# Fitting an antibody to a charged, helical site on phosphoribosyl-ATP pyrophosphatase

Charged side chains are comfortable in water, so a binder that buries them must supply partners in return. That is the problem posed by this site on bacterial phosphoribosyl-ATP pyrophosphatase, where helices and loops present acidic, basic and hydrophobic groups together. All structures and binding effects here come from computation rather than measurement.

Target: MKQDILNSLDEILEQRKQASPDDSYTAKLFNDGIDSILKKVGEEATETVIASKSGKSADIIHEIADLWFHTLVLLKYHGLDSNDVLQELEGRFGLSGLEEKANRKK

Starting antibody Fv: VH: QVQLVQSGAEVKKPGASVKVSCKVSGYAFTNYDTHWVRQAPGKGLEWMGGFYTLSGKAIYAQKFQGRVTMTEDTSTDTAYMELSSLRSEDTAVYYCATGDDLAPSRTEFRPWGRGTLVTVSS VL: QSALTQPPSASGSPGQSVTISCTGTSSDFGNLRYVSWYQQHPGKAPKLMIYEDSTRPSGVPDRFSGSKSGNTASLTVSGLQAEDEADYYCSSLLRSRYETVFGTGTKVTVL

This is the structural model for those sequences.
Amino acid sequence: MKQDILNSLDEILEQRKQASPDDSYTAKLFNDGIDSILKKVGEEATETVIASKSGKSADIIHEIADLWFHTLVLLKYHGLDSNDVLQELEGRFGLSGLEEKANRKK
Amino acid sequence: QVQLVQSGAEVKKPGASVKVSCKVSGYAFTNYDTHWVRQAPGKGLEWMGGFYTLSGKAIYAQKFQGRVTMTEDTSTDTAYMELSSLRSEDTAVYYCATGDDLAPSRTEFRPWGRGTLVTVSS
Amino acid sequence: QSALTQPPSASGSPGQSVTISCTGTSSDFGNLRYVSWYQQHPGKAPKLMIYEDSTRPSGVPDRFSGSKSGNTASLTVSGLQAEDEADYYCSSLLRSRYETVFGTGTKVTVL
């Protein structure tokens, strides 16, 4: 269920690359280029810090959602998506431990 | 070119319901949301709610909660707003407008329909 | 009451500047974010002039500018022209309910 949302966002972001910058927020970000995307990531990270200091749960969730969204745009700009990040995180759960044991036998 | 074409003017009696339609043409209906904003004669703009096509859910302004229903028919690319238990103060022009679900701003509406006048009188 | 308050009117002569304020008076807004501005001529639908506090859509002249500080946003119309005579509305997000709220409206008159 929650994984489906990230996949859906990745698919929509791919489609929005082809949309008109005049009609789509994310198309405008892609059209304006990487510096525009990086600026939004930095801004939303700062807003997340501010929201955390205020302590209001709704503000924290809102700003983290905006931050996550813009990181998905960043990934898509580089030809990546959320699954690349999830694979990295999944590997940290020790799933790569079996692979490392196999490599030590060599 | 994106266009929003709204249904025609309506005259209603107090206590009735009205259902206004908004047909979208020009590109994929399912990639955007539809918002409804009304304006009483000589008054300002009042957001009524929005239907978020990706989730299939609506969010209504608190003032209208319980009286308004917003729906969509993706087979005809048409959004609907139904307002029940009409009163004379519901006399207004009702606009549909397009929003972008992915934008962090929920205040960026373009394009707009031309409006539908609903008159409530006895 | 959750409201975005604007002056009811503003005026200027052709070529001058007019600035319209938009103030959130409830903690439900927090600091204003995602402020948009709309222009409405009589009998017509609103037109988006500014979004994201200060960004102009394609086709909107650069004499329209937006700014924001804390709970107050401003729209400035410089080089005022006769066609700028219209009603102007701000909008912002009511964070406590995720509702869009429009300001009370400002009628701009070109003298």
């Amino acid at each position: 269920m929650k994984q489906d949302i990230l996949n859906s966002l990745d698919e929509i972001l791919e489609q929005r690359k082809q949309a008109s910058p005049d009609d789509s927020y994310t198309a405008k970000l892609f059209n304006d280029g990487i510096d525009s995307i990086l600026k939004k990531v930095g801004e939303e990270a700062t807003e997340t810090v501010i929201a955390s200091k205020s302590g209001k749960s709704a503000d924290i969730i809102h700003e983290i959602a905006d931050l996550w969204f813009h990181t998905l745009v960043l990934l898509k700009y580089h030809g990546l998506d959320s699954n690349d990040v999830l694979q990295e995180l999944e590997g940290r759960f020790g799933l790569s431990g079996l692979e490392e044991k196999a490599n030590r036998k060599k | 070119q994106v266009q929003l074409v709204q249904s025609g003017a309506e005259v209603k009696k107090p206590g009735a319901s009205v259902k206004v339609s908004c047909k979208v043409s020009g590109y994929a209906f399912t990639n955007y949301d539809t918002h409804w904003v009304r304006q009483a004669p000589g008054k300002g703009l009042e957001w009524m709610g929005g239907f978020y096509t990706l989730s299939g859910k609506a969010i209504y302004a608190q003032k209208f909660q319980g009286r308004v229903t917003m729906t969509e028919d993706t087979s005809t690319d048409t959004a609907y707003m139904e307002l029940s238990s009409l009163r004379s103060e519901d006399t207004a022009v009702y606009y549909c407008a397009t929003g972008d679900d992915l934008a962090p701003s929920r205040t960026e509406f373009r394009p707009w329909g031309r409006g539908t006048l609903v008159t409530v009188s006895s | 009451q959750s409201a975005l308050t604007q002056p009811p009117s503003a005026s200027g002569s052709p070529g001058q500047s007019v600035t319209i304020s938009c103030t959130g008076t409830s903690s439900d807004f927090g600091n204003l974010r995602y402020v948009s501005w709309y222009q409405q001529h009589p009998g017509k639908a609103p037109k988006l002039m500014i979004y994201e506090d200060s960004t102009r859509p394609s086709g909107v002249p650069d004499r329209f500018s937006g700014s924001k500080s804390g709970n107050t946003a401003s729209l400035t119309v410089s080089g005022l022209q006769a066609e700028d005579e219209a009603d102007y509305y701000c909008s912002s997000l009511l964070r406590s309910r995720y509702e869009t709220v429009f300001g009370t409206g400002t009628k701009v008159t070109v003298l």

Binder residues are marked HC (heavy chain) or LC (light chain) and numbered sequentially along each chain; unmarked residues belong to the target. Each variant is made from, and compared with, the template, meaning the best design so far.

## 1. LC Y98D

Is the LC Y98D variant predicted to outperform the template?

Result: No, they perform alike. The CDR-L3 tyrosine only grazes A58 and H62, and aspartate finds no lasting partner, so little seems to be at stake. The starting design remains the template.

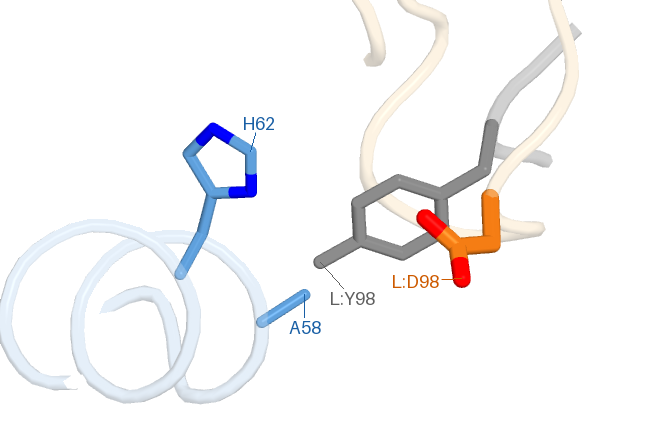
LC Y98D near A58 and H62, with the old side chain gray, the new one orange and target residues blue. These views use one predicted model apiece and draw its polar contacts as dashes; the text follows the consensus of the predictions, so the two can differ.

## 2. HC N31R and R110H

How does a variant with HC N31R and R110H fare in the prediction?

Result: About equally, so neither is kept. In CDR-H1, HC 31 hydrogen-bonds to R16 through backbone, which survives the side-chain swap. In CDR-H3, HC H110 lacks the arginine's hydrogen bond to the D22 backbone, suggesting that this bond is dispensable.

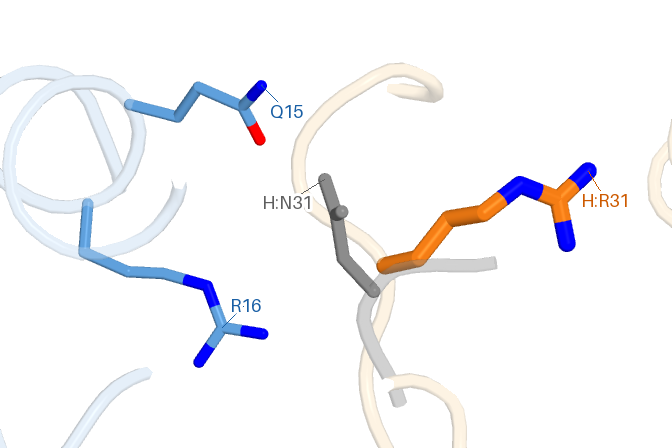
HC N31R with Q15 and R16.

## 3. HC Y32K, D100E and L102Y

What happens to predicted binding with HC Y32K, D100E and L102Y?

Result: It is roughly unchanged, though doubtful because the variant cannot be placed reliably. In the template, HC Y32 of CDR-H1 brushes R16, D23 and S24. In CDR-H3, HC D100 pairs with R16 and bonds to the Y25 backbone, while HC L102 nestles against I12, R16, T26 and F69. What becomes of these contacts is unknown, and the template stands.

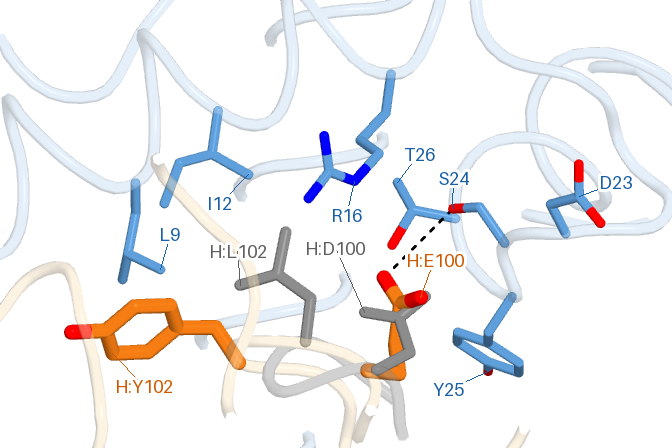
HC L102Y and D100E with L9, I12, R16 and D23 through T26.

## 4. HC Y27R, HC P104L and LC R33F

What would you anticipate for binding from HC Y27R, HC P104L and LC R33F?

Result: A predicted decline, with no dependable pose; all are dropped. HC Y27 in CDR-H1 has no stable contact, and HC P104 in CDR-H3 rests on Y25. LC R33 in CDR-L1 forms salt bridges with E44 and E63, which phenylalanine cannot do. That is a plausible cause, but the mutations are not separated.

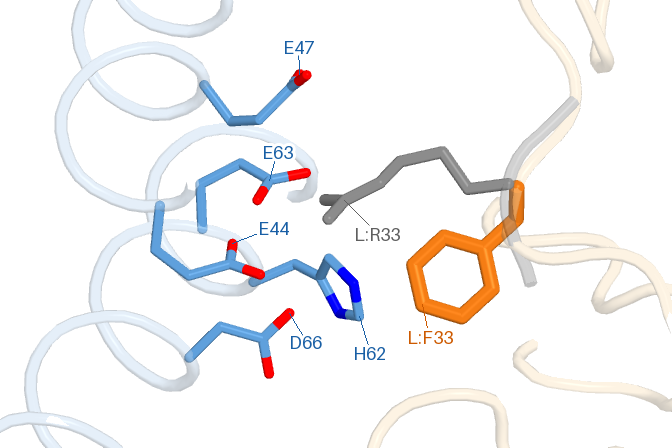
LC R33F, overlaid on the template's pose, with E44, E47, H62, E63 and D66.

## 5. HC P104V and LC G30E

Do HC P104V and LC G30E weaken predicted binding?

Result: No, they strengthen it, and this variant becomes the template. HC V104 lies against D66, whereas the proline lay against Y25. In CDR-L1, glutamate replaces an unengaged glycine and forms a salt bridge with K56. Hydrogen bonds also appear from HC D100 to S24 and LC N31 to E47, while HC A103 leaves Y25. Either mutation, or both, could be responsible.

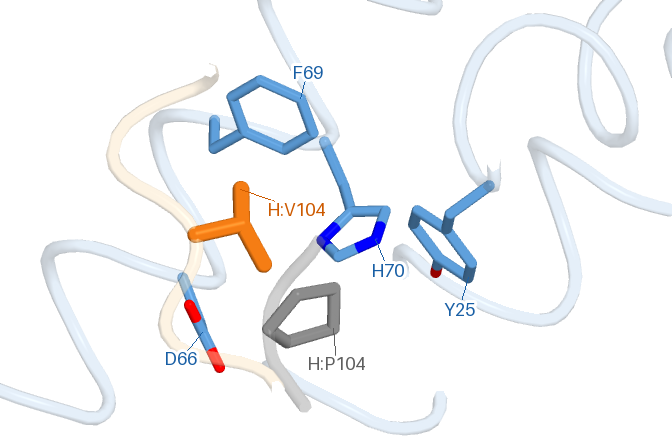
HC P104V with Y25, D66, F69 and H70.

## 6. LC Y34K

Is LC Y34K expected to outperform the template?

Result: No, it underperforms and is discarded. The CDR-L1 tyrosine leans on H62 and hydrogen-bonds to H62 and D66. Lysine instead pairs with E44, while LC R33 loses E44 and turns toward D59. The added charge apparently competes with its neighbor for an acid while abandoning the ring's contacts.

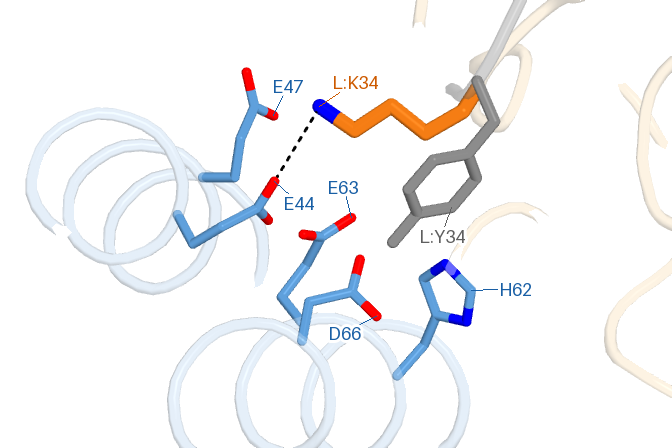
LC Y34K with E44, E47, H62, E63 and D66.

## 7. LC R33H

How does LC R33H fare against the target in the model?

Result: It fares worse, so arginine stays. In this template LC R33 forms salt bridges with E44, E47, E63 and D66. Histidine, shorter and mostly neutral, only packs against and hydrogen-bonds to H62. The acidic cluster probably needs the reach and broadly spread charge of arginine.

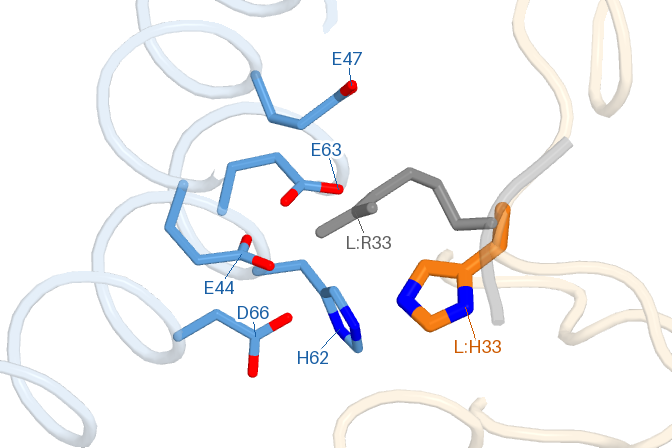
LC R33H with E44, E47, H62, E63 and D66.

## 8. LC Y34F

What happens to modelled binding with LC Y34F?

Result: It gets much weaker, no reliable pose emerges, and the mutation is rejected. Phenylalanine lacks only the hydroxyl that lets tyrosine hydrogen-bond to H62 and D66. A ring alone seems insufficient on this polar surface.

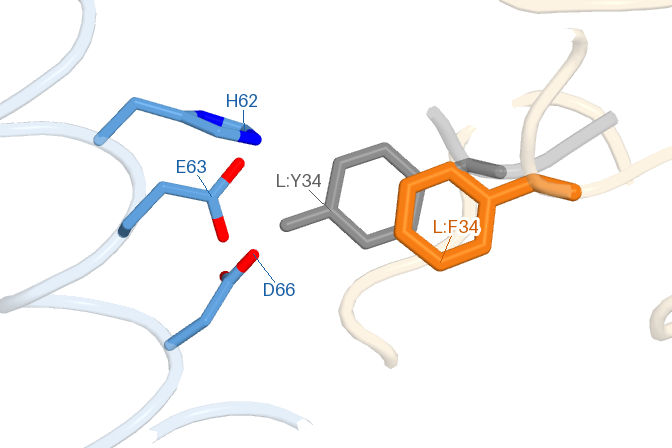
LC Y34F with H62, E63 and D66.

## 9. LC Y34H

What outcome would you anticipate from LC Y34H?

Result: A predicted improvement, giving a new template. Histidine keeps the hydrogen bond to H62, though the D66 bond and H62 packing are absent here, and LC E52 sits near the like-charged E44. Taken with lysine and phenylalanine, this suggests a preference for a ring that can hydrogen-bond. The contacts do not explain why histidine beats tyrosine.

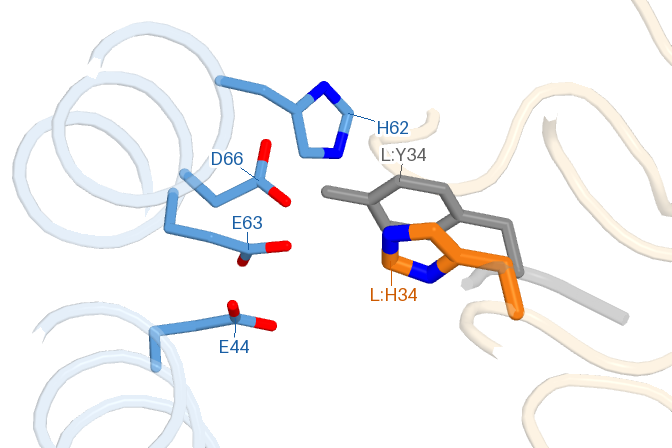
LC Y34H with E44, H62, E63 and D66.

## 10. HC Y32S, HC G99S and LC D53N

Do HC Y32S, HC G99S and LC D53N weaken predicted binding?

Result: Yes, and they are set aside. Serine at HC 32 gives up the tyrosine's faint contact with A19, D23 and S24. HC 99 in CDR-H3 and LC 53 in CDR-L2 have no regular partner before or after. HC N31 changes how it engages R16, and HC R110 releases D22, hinting at shifted loops without identifying a cause.

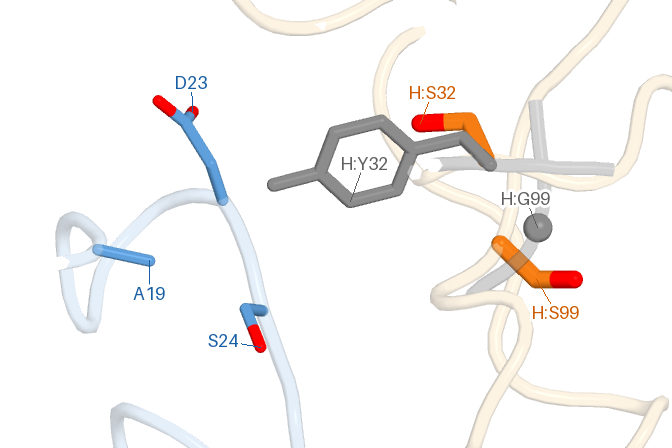
HC Y32S and G99S with A19, D23 and S24.

## 11. HC D101S, HC R110F and LC D28S

Is a variant with HC D101S, HC R110F and LC D28S predicted to outperform the template?

Result: No, it falls far short and is dropped. In CDR-H3, HC 101 trades a salt bridge with R16 for a hydrogen bond, and HC F110 merely skims D22. In CDR-L1, LC 28 loses a marginal contact with K56. HC V104 also comes away from F69 and H70. Since variant 2 tolerates losing the D22 bond, the R16 charge pair is a likelier explanation, though it is not tested alone.

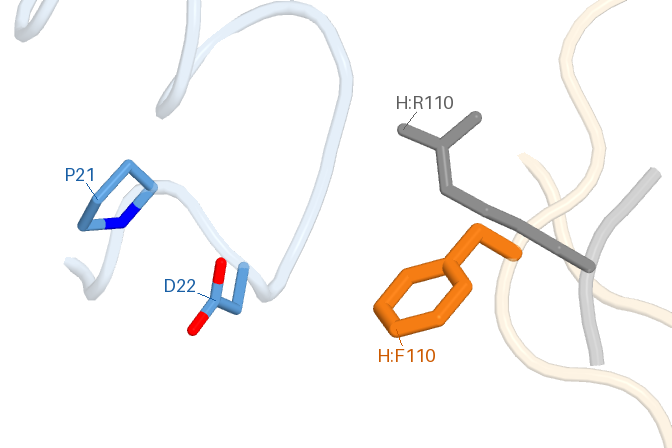
HC R110F with P21 and D22.

## 12. LC R95P

How does LC R95P fare in the prediction?

Result: Far worse, so the template is unchanged. This CDR-L3 arginine forms salt bridges with D59 and E63 and lies against H62. Proline hardly reaches D59 and H62, and LC R33 shifts toward them, giving up E44. One arginine seemingly cannot cover all these acids, and proline may also distort the loop.

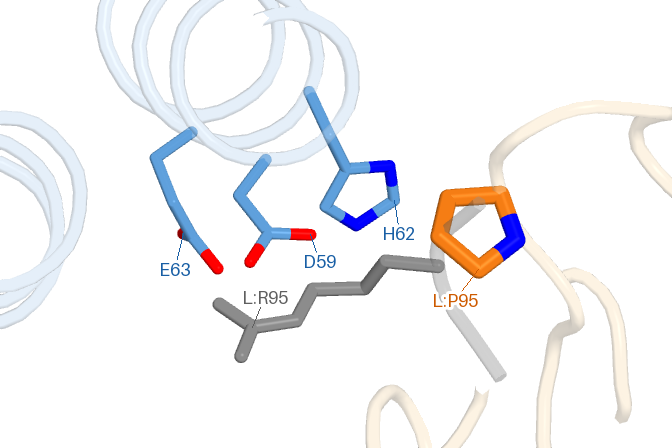
LC R95P with D59, H62 and E63.

## 13. HC A103V

What happens to computed binding with HC A103V?

Result: Very little, and it is not adopted here. The CDR-H3 alanine touches Y25 in the current template, whereas valine holds no consistent contact. The extra bulk brings no evident benefit.

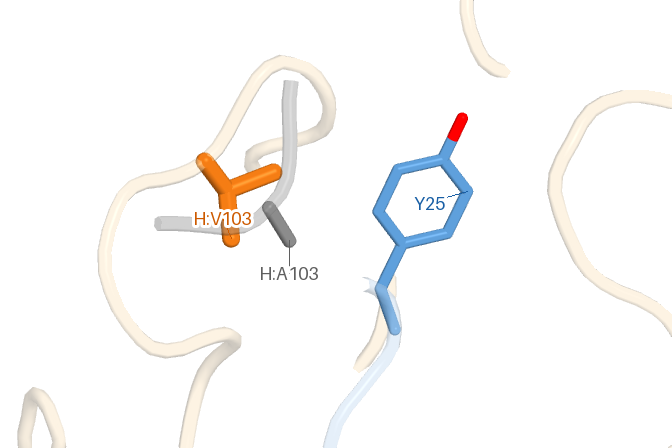
HC A103V with Y25.

## 14. HC T53P, HC A103V and LC Y98K

What would you anticipate from HC T53P, HC A103V and LC Y98K together?

Result: A predicted improvement, and all three enter the template. HC V103 now rests on Y25, as alanine does. HC 53 in CDR-H2 engages nothing either way, and LC K98 loses the tyrosine's slight contact with H62. Valine alone is neutral, so the gain appears to need at least one other mutation. Proline might stiffen its loop, or lysine might complement the nearby acids from a distance, but direct contacts offer no explanation.

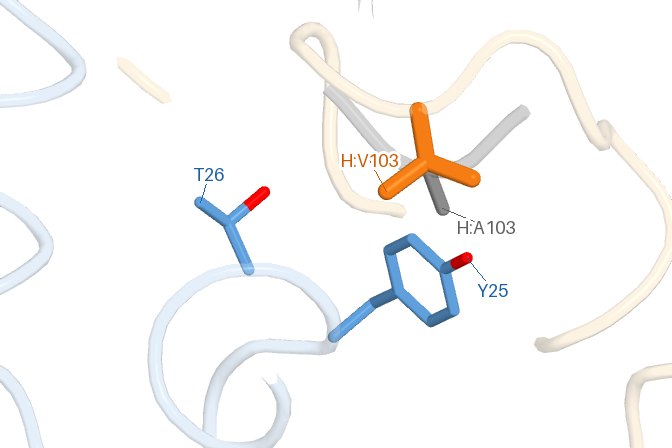
HC A103V with Y25 and T26.

## 15. HC D33N

Does HC D33N weaken predicted binding?

Result: No, binding looks unaffected, and the template stays. Neither side chain at this CDR-H1 position holds a target contact, so its charge seems to matter little. LC Y51 leaves Y25 without apparent cost.

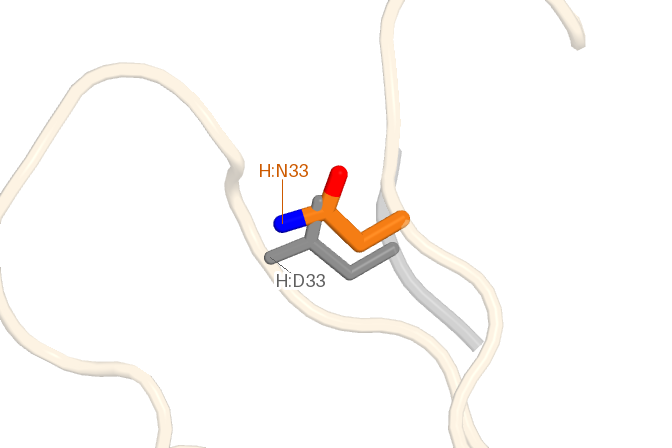
HC D33N, with no target residue near enough to draw.

## 16. HC A28S and N31D

Are HC A28S and N31D expected to outperform the template?

Result: No, the designs perform alike, and neither mutation is kept. HC 28 in CDR-H1 remains unengaged. HC D31 keeps the backbone bond to R16 but loses asparagine's bond to Q15. HC V103 gains F69 while LC E30 lets go of K56, so these changes may be minor or may cancel.

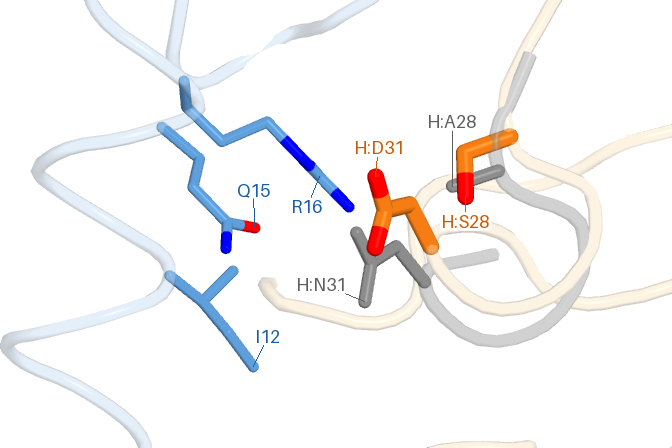
HC N31D and A28S with I12, Q15 and R16.

## 17. HC N31D, D33N and T107S

How does a variant with HC N31D, D33N and T107S fare in the model?

Result: It fares worse and is discarded. HC D31 again keeps R16 and loses Q15, while HC 33 and HC 107, the latter in CDR-H3, have no lasting contact before or after. The first two mutations are tolerated in separate variants, so suspicion falls on HC T107S or the combination. The contacts do not settle it.

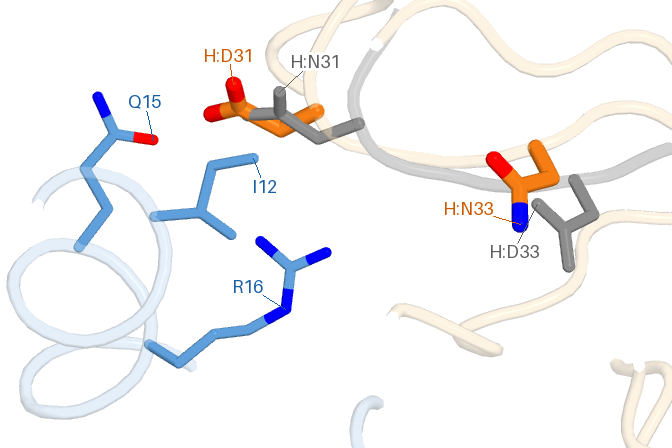
HC N31D and D33N with I12, Q15 and R16.

## What the target wants

Variant 14 is the best design, carrying HC T53P, A103V and P104V with LC G30E, Y34H and Y98K. It is predicted to bind far better than the start, with moderate confidence in its interface.

Final design: VH: QVQLVQSGAEVKKPGASVKVSCKVSGYAFTNYDTHWVRQAPGKGLEWMGGFYPLSGKAIYAQKFQGRVTMTEDTSTDTAYMELSSLRSEDTAVYYCATGDDLVVSRTEFRPWGRGTLVTVSS VL: QSALTQPPSASGSPGQSVTISCTGTSSDFENLRHVSWYQQHPGKAPKLMIYEDSTRPSGVPDRFSGSKSGNTASLTVSGLQAEDEADYYCSSLLRSRKETVFGTGTKVTVL

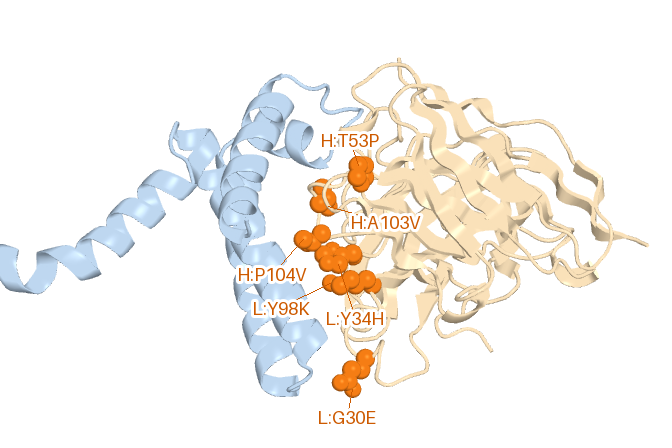
The final complex, with the target pale blue, the binder pale orange and side chains that differ from the start as orange spheres.

The predictions most clearly favor two arginines facing the acidic helical surface: LC R33 for E44, E47, E63 and D66, and LC R95 for D59 and E63. Beside them, LC 34 does best with a polar ring; in the final model its histidine bonds to both H62 and D66.

With less direct evidence, they favor acids opposite the target's bases: HC D100 and D101 near R16, and LC E30 near K56. Aliphatic side chains at HC 102 to 104 cover I12, F69, Y25 and H62. HC 31, which binds R16 through backbone, appears more forgiving.

The changes to avoid, on these predictions, are removing either arginine, putting lysine or phenylalanine at LC 34, and probably neutralizing HC D101.